# Mutational analysis of a nanobody against a Sphingomonadaceae helix-turn-helix protein

The target is an HTH cro/C1-type domain-containing protein from Sphingomonadaceae, and the sequence used may represent one domain of it. The site lies on helices that present a mixture of hydrophobic, polar and charged side chains.

Target sequence: MPISRLDMEQQHPLDSLFASAKANRIPMSRVCERAGVDPTTPSRWKRGLTRPTADKLFELQKALAVLVEEREAEIAAVSN

Starting nanobody, 118 residues: QVQLQESGGGLVQAGGSLRLSCAGSGRYFFSAIKAWFRQAPGKEREFVSSITLHPVSYVYRDSVKGRFTIARDNAANAVYLQMNSLKPEDTAVYYCAAYRWRATHVYWGQGTQVTVSS

Predicted complex (target, then binder):
Amino acid sequence: MPISRLDMEQQHPLDSLFASAKANRIPMSRVCERAGVDPTTPSRWKRGLTRPTADKLFELQKALAVLVEEREAEIAAVSN
Amino acid sequence: QVQLQESGGGLVQAGGSLRLSCAGSGRYFFSAIKAWFRQAPGKEREFVSSITLHPVSYVYRDSVKGRFTIARDNAANAVYLQMNSLKPEDTAVYYCAAYRWRATHVYWGQGTQVTVSS
């Protein structure tokens, strides 16, 4: 599959999202599930089968933030 | 609670530039997501751009990529939208939004008008 300049440029925002999920030890499948996104969708973007939309990336950003906040809230409740 | 105030809108000719600012205060201003939306008369509010805190990442609506840049200034408790190469179709009220804990609450500013003339 040929890699275009546009495809390479769009991989940066997606890679940042993957790196963030990994750094927080949250599986990308959990992020997709929370966002209502098919868990295979990020793999399709990496393989060049489909292109991510801004709305989709924004939904994934929101889902990850929620999952991180929920984990922090659960930790705080147990620590009391 | 989060309080948001946009500024920097105005009238500009096509091809011009504006910088919008969103000043925030309150307990959750540094929450994970800040975003810009816009709404033209008779249309639904639409997503323009967003920035996250961990790690910093950016999303842009396709029609503004390469022309708009979202940024933040932690010292000023502010988020900015630099808008270059403005087009008449960018005319709208621009809103700052903050997504709060568990994303169950979204706080909106009151909006700032951007008008791009031919």
């Amino acid at each position: 599959m040929p890699i275009s300049r546009l495809d390479m440029e769009q991989q940066h925002p997606l890679d940042s999202l993957f790196a963030s999920a990994k750094a927080n030890r949250i599986p990308m499948s959990r992020v997709c599930e929370r966002a209502g996104v098919d868990p295979t969708t990020p793999s399709r973007w990496k393989r060049g089968l489909t292109r991510p939309t801004a709305d989709k990336l924004f939904e994934l950003q929101k889902a990850l933030a929620v999952l991180v906040e929920e984990r922090e809230a659960e930790i705080a409740a147990v620590s009391n | 609670q989060v309080q948001l105030q946009e500024s920097g809108g105005g009238l500009v000719q096509a091809g011009g530039s504006l910088r919008l600012s969103c000043a925030g205060s309150g307990r959750y201003f540094f929450s994970a997501i800040k975003a810009w939306f816009r709404q033209a008369p008779g249309k639904e509010r639409e997503f323009v751009s967003s920035i996250t805190l961990h790690p910093v990442s950016y999303v842009y609506r396709d029609s503004v990529k390469g022309r708009f840049t979202i940024a933040r200034d932690n010292a000023a408790n502010a988020v900015y939208l630099q808008m270059n190469s403005l087009k008449p179709e960018d005319t709208a009220v621009y809103y700052c939004a903050a997504y709060r804990w568990r994303a169950t609450h979204v706080y909106w500013g009151q909006g700032t008008q951007v008008t791009v003339s031919s």

All structures and outcomes here are computed, and none is a laboratory measurement. Numbering is sequential along each chain and follows no antibody scheme. Each mutant is built from, and compared with, the best design so far, called the incumbent.

Initially, binder A35, F47, S50 and Y99 surround target F58, while binder S50 and S57 hydrogen-bond to target Q61.

## 1. H54N+S57I

Next to the starting design, H54N+S57I is predicted to bind better. In CDR2, I57 hydrogen-bonds to target Q61 through the backbone and adds packing against target S16 and L17. Binder N54 only grazes target E72, where histidine had no stable partner. The added hydrophobic surface plausibly helps, although neither swap is isolated. Both are carried forward.

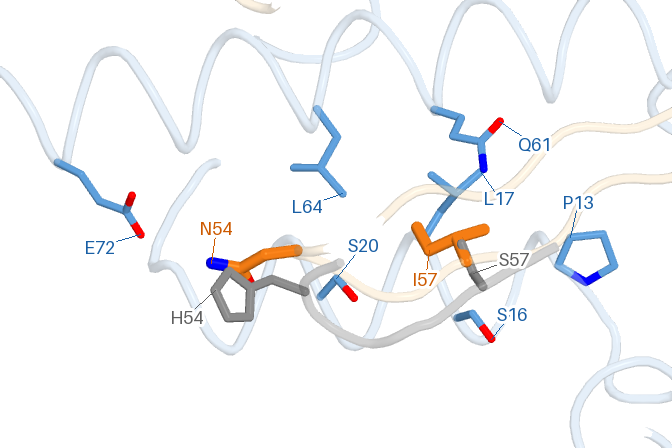
S57I and H54N near target S16, L17, Q61 and E72, with old side chains gray, new ones orange and target residues blue. Only one of the repeated predictions is pictured each time, with dashes for its possible hydrogen bonds; the description keeps to bonds found in a majority of the models.

## 2. I33V+N54K

The expectation is that I33V+N54K strengthens binding. In CDR1, the smaller V33 keeps target K62 but releases target A65. In CDR2, K54 forms a salt bridge with target E72, a charge pairing that may explain the gain. This double mutant becomes the incumbent.

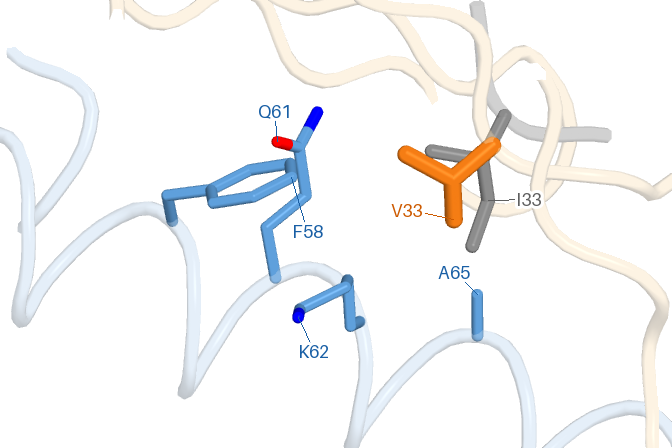
I33V beside target K62 and A65.

## 3. I57Y+R102Y

With I57Y+R102Y, the target is predicted to find the nanobody a far looser partner. Previously, binder I57 lay against target S16, L17 and Q61, and CDR3's R102 against target E70. The mutant cannot be placed reliably, so contacts cannot show which tyrosine is costly.

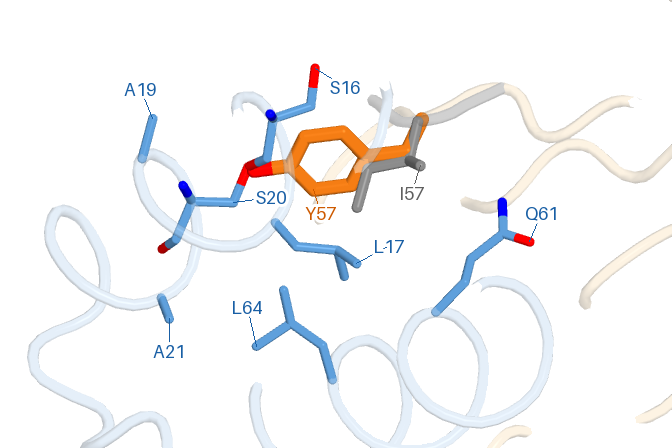
I57Y, overlaid on the earlier pose, near target S16, L17 and Q61.

## 4. V33W+W101N

Calculations indicate that V33W+W101N strongly disfavors complex formation. Binder W33 reaches target F58 as well as K62, and N101 in CDR3 still meets target E69, but binder T52 loses its hydrogen bond to target Q61. Either crowding in CDR1 or the loss of aromatic surface in CDR3 could be responsible.

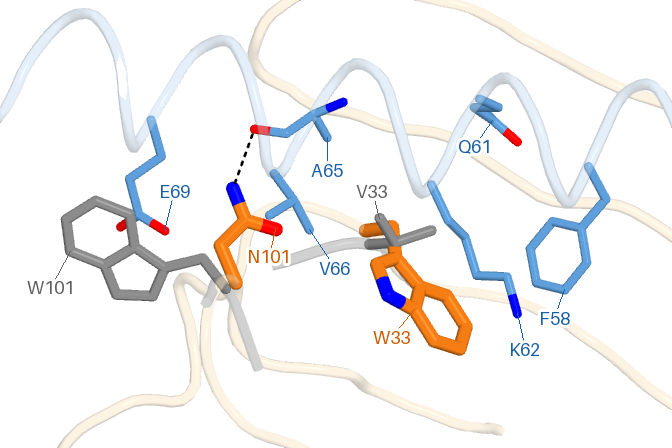
V33W and W101N with target F58, Q61, K62 and E69.

## 5. P55F+Y99H

For P55F+Y99H, the computed binding verdict is very unfavorable. In CDR2, F55 retains proline's contacts with target S20 and L64 and adds target A65 and V68. In CDR3, H99 keeps target K62 but loses target F58. The extra packing may not compensate for losing an aromatic contact or proline's rigidity.

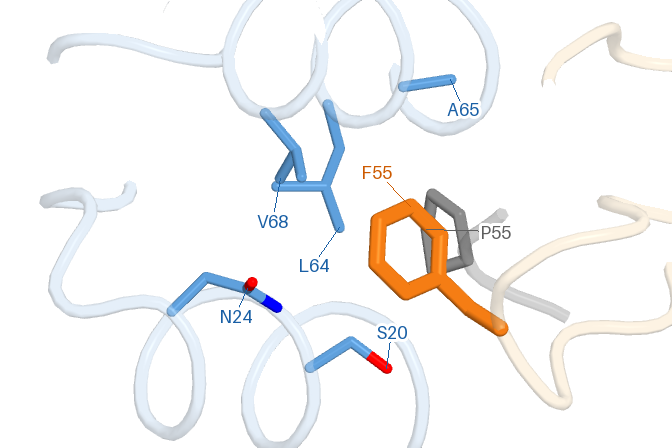
P55F among target S20, L64, A65 and V68.

## 6. V56I+I57K

Where V56I+I57K is made, predicted affinity falls sharply. Binder V56 only brushed target S16, whereas I57 was well packed, and no dependable complex now emerges. A charged lysine beside hydrophobic target L17 is a plausible, unproven cause.

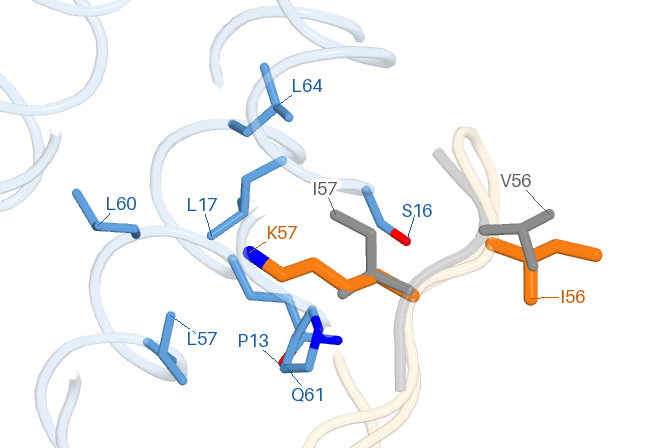
I57K and V56I, overlaid on the earlier pose, near target S16, L17 and Q61.

## 7. A35L

Compared with the incumbent, A35L is modelled as binding far worse. This CDR1 alanine sits directly against target F58, and with leucine the docking becomes uncertain. The single swap suggests that the ring leaves little room for more than a methyl group.

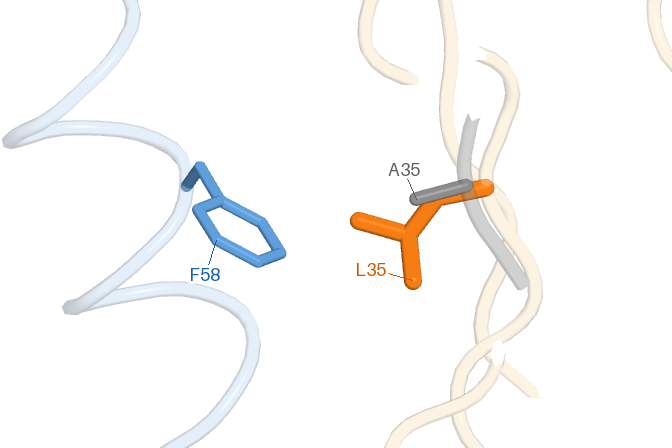
A35L beside target F58.

## 8. I57S+V59F

I57S+V59F is expected to weaken binding greatly. Serine removes the hydrophobic side chain that met target L17, while phenylalanine enlarges a CDR2 residue resting on target A54 and L57. Without a trustworthy arrangement for the mutant, either remains a possible cause.

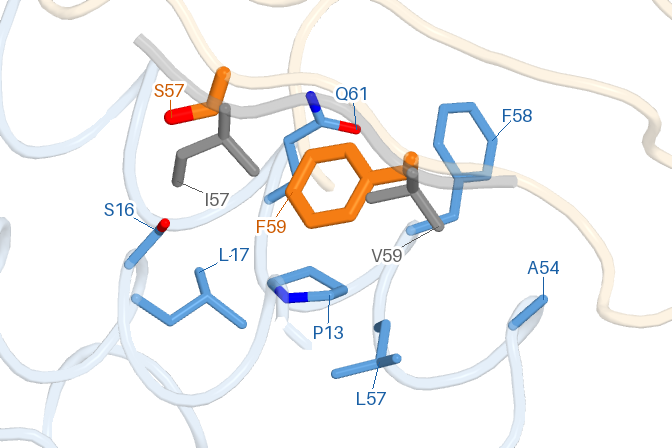
V59F and I57S, overlaid on the earlier pose, near target L17, A54 and L57.

## 9. V59M

Once V59M is introduced, the target should, by prediction, find a much looser partner. Valine's fit against target A54 and L57 gives way to an unresolved binding mode. Like phenylalanine, methionine may be too large for a space that suits a short, branched side chain.

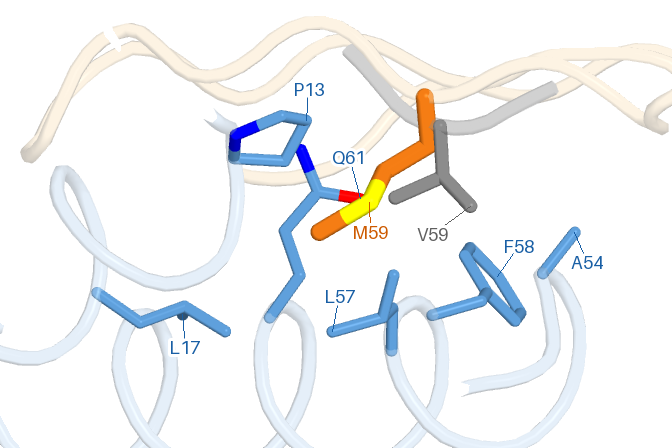
V59M near target A54, L57 and F58.

## 10. P55D

In the calculations, P55D disfavors the complex. Aspartate hydrogen-bonds to target S20 but loses proline's contact with target L64, and the nanobody shifts, with W101 reaching target A73. The new polar bond seems a poor exchange for a rigid, nonpolar ring.

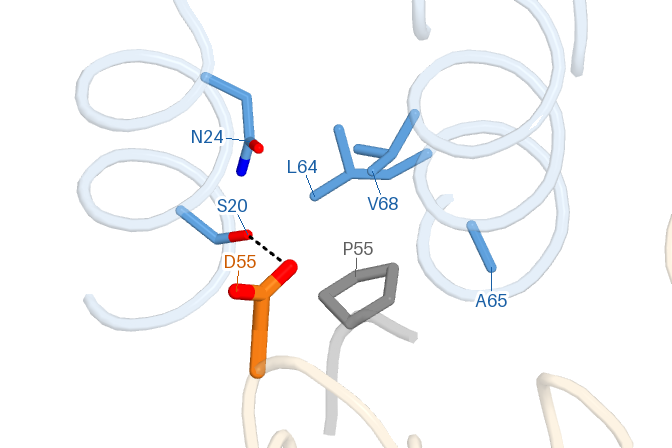
P55D near target S20 and L64.

## 11. V33Y+V56Y

The predicted verdict on V33Y+V56Y is strongly unfavorable for binding. Binder V33 touched target K62 and V56 skimmed target S16, but the mutant has no credible placement. Both mutants with an aromatic at binder position 33 fare badly, hinting at limited space, though each carries a second swap.

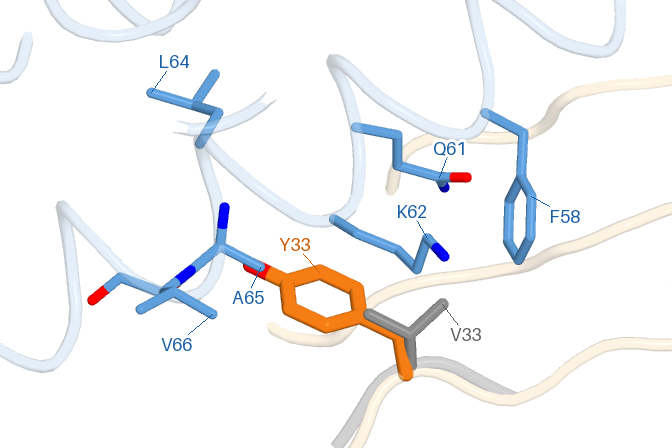
V33Y, overlaid on the earlier pose, near target F58, Q61 and K62.

## 12. S50I+K54W

With S50I+K54W, modelled affinity drops steeply. These CDR2 swaps remove the hydroxyl suited to bonding with target Q61 and the charge that paired with target E72. Either loss, or the added bulk, could matter, but the complex is too uncertain to tell.

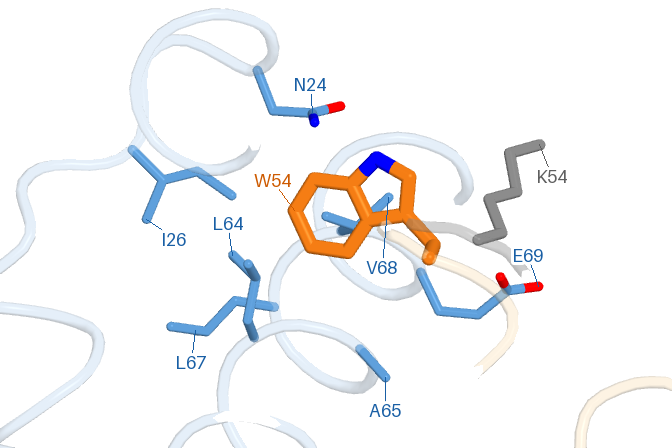
K54W, overlaid on the earlier pose, near target N24, V68 and E69.

## 13. T52G

Against the incumbent, T52G is predicted to bind better. Glycine gives up threonine's hydrogen bond to target Q61, and the nanobody repositions. Binder L53 settles against target Q61 and L64, and binder V33 moves from target K62 to Q61. Binder K54 loses its salt bridge and P55 leaves target L64. Removing a side chain apparently lets CDR2 seat itself well enough to outweigh these losses. T52G joins the incumbent.

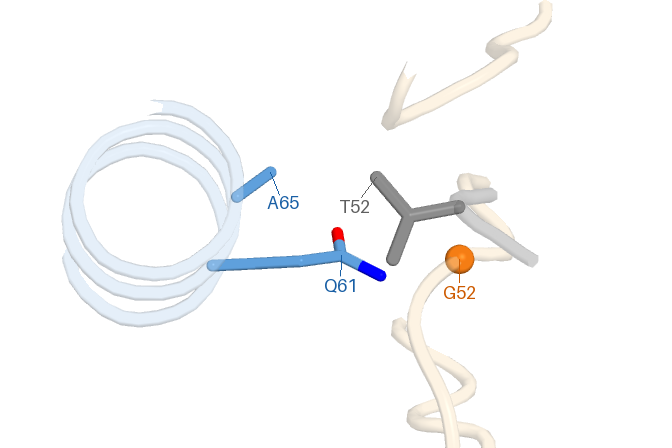
T52G beside target Q61 and A65.

## 14. P55L+W101V

The prediction is that P55L+W101V weakens binding. Binder P55 had come to lie on target S20 and A23, with a backbone hydrogen bond to the serine, whereas leucine meets target L64. Binder V101 touches target E69 but lacks the backbone bond seen with tryptophan. Binder L53 also loses its packing, which suggests that CDR2 is unseated.

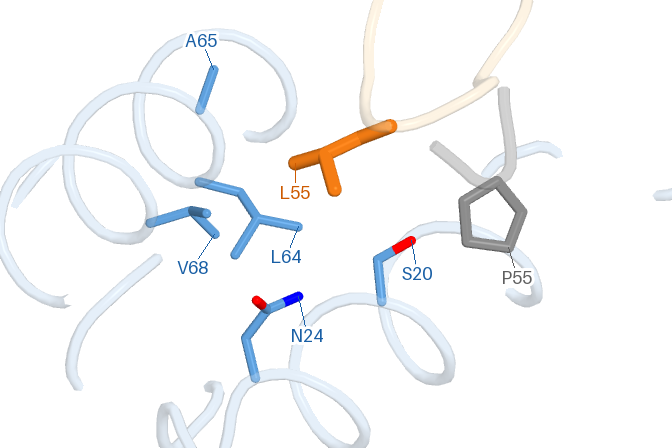
P55L near target S20 and L64, with the old binder overlaid on the new pose.

## 15. P55Y+R102K

P55Y+R102K is expected to give the target a far looser partner. Binder Y55 stays on target S20 and A23 without the backbone bond, and K102 loses arginine's faint contact with target V66. The nanobody moves, separating binder L53 from target Q61 and breaking the backbone bond between binder K54 and target N24. Disturbance of CDR2 is the likelier explanation, though the swaps are not separated.

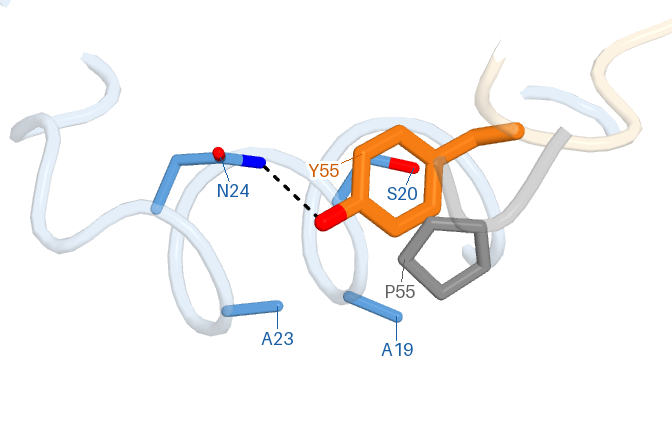
P55Y near target S20, A23 and N24.

## 16. Y58G

Calculations suggest that Y58G heavily disfavors association. This CDR2 tyrosine scarcely reaches target P13, yet the mutant yields no reliable complex. The contacts do not explain this; the residue may support the nanobody's own structure.

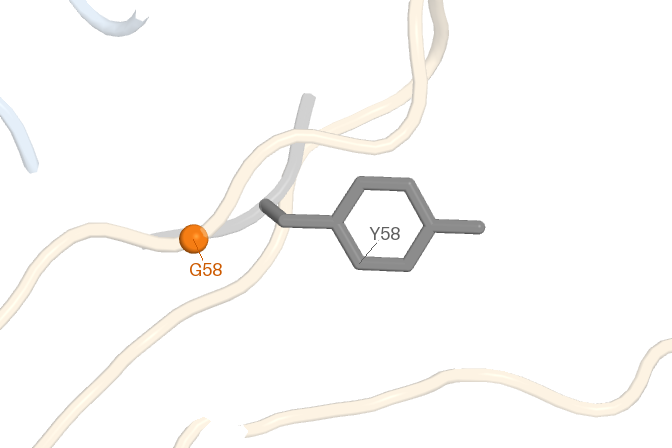
Y58G, with no target residue close enough to be drawn.

## 17. P55L

For P55L alone, the modelled binding verdict is unfavorable. Leucine trades target S20 and A23 for L64 and V68, while binder L53 loses target Q61, L64 and A65. Binder K54 regains its salt bridge with target E72, evidently without compensating. This swap therefore suffices to disrupt the CDR2 packing without W101V.

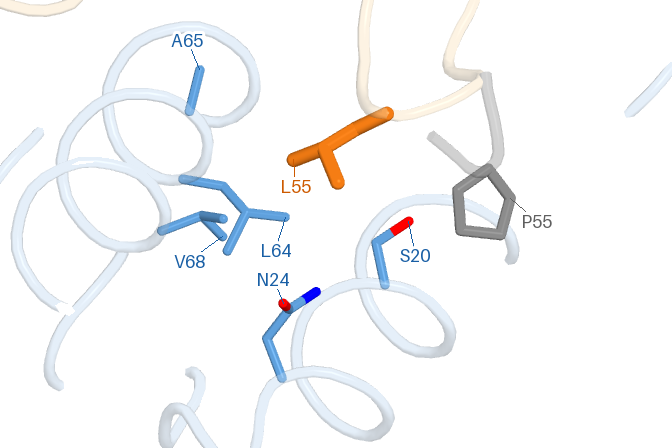
P55L near target S20, L64 and V68, with the old binder overlaid on the new pose.

## The resulting design and the target's preferences

The best design is mutant 13, which differs from the start by I33V+T52G+H54K+S57I. It is predicted to bind far better than the starting nanobody, with moderate confidence in its interface.

Final sequence: QVQLQESGGGLVQAGGSLRLSCAGSGRYFFSAVKAWFRQAPGKEREFVSSIGLKPVIYVYRDSVKGRFTIARDNAANAVYLQMNSLKPEDTAVYYCAAYRWRATHVYWGQGTQVTVSS

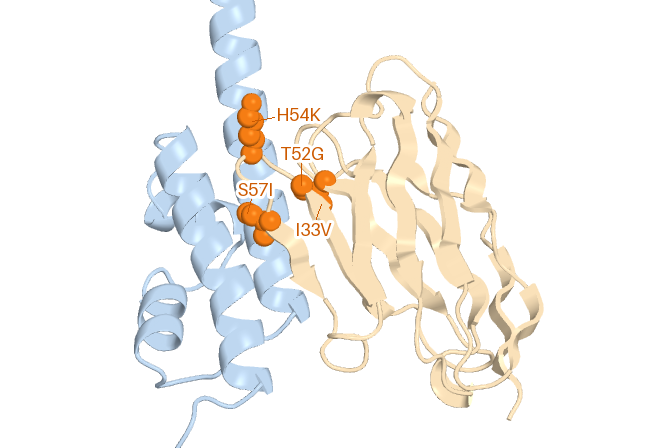
The final complex, with the target pale blue, the binder pale orange and side chains that differ from the start as orange spheres.

The predictions favor a close enclosure of target F58 by small binder residues, A35 and S50, and aromatic ones, F37, F47 and Y99. Target Q61 takes hydrogen bonds from binder S50 and I57. Aliphatic side chains cover the neighboring helical surface: binder L53 on target L64 and A65, binder I57 on target L17, and binder V59 on target A54 and L57. At the edge, binder W101 holds target E69.

They also favor a CDR2 with glycine at 52 and proline at 55, which makes backbone bonds to target S20 and N24 even at the price of a salt bridge. Single swaps argue against enlarging binder A35 or V59, replacing P55, or reducing Y58 to glycine. Paired swaps argue more tentatively against aromatics at binder position 33 and against charged, small polar or aromatic residues at 57.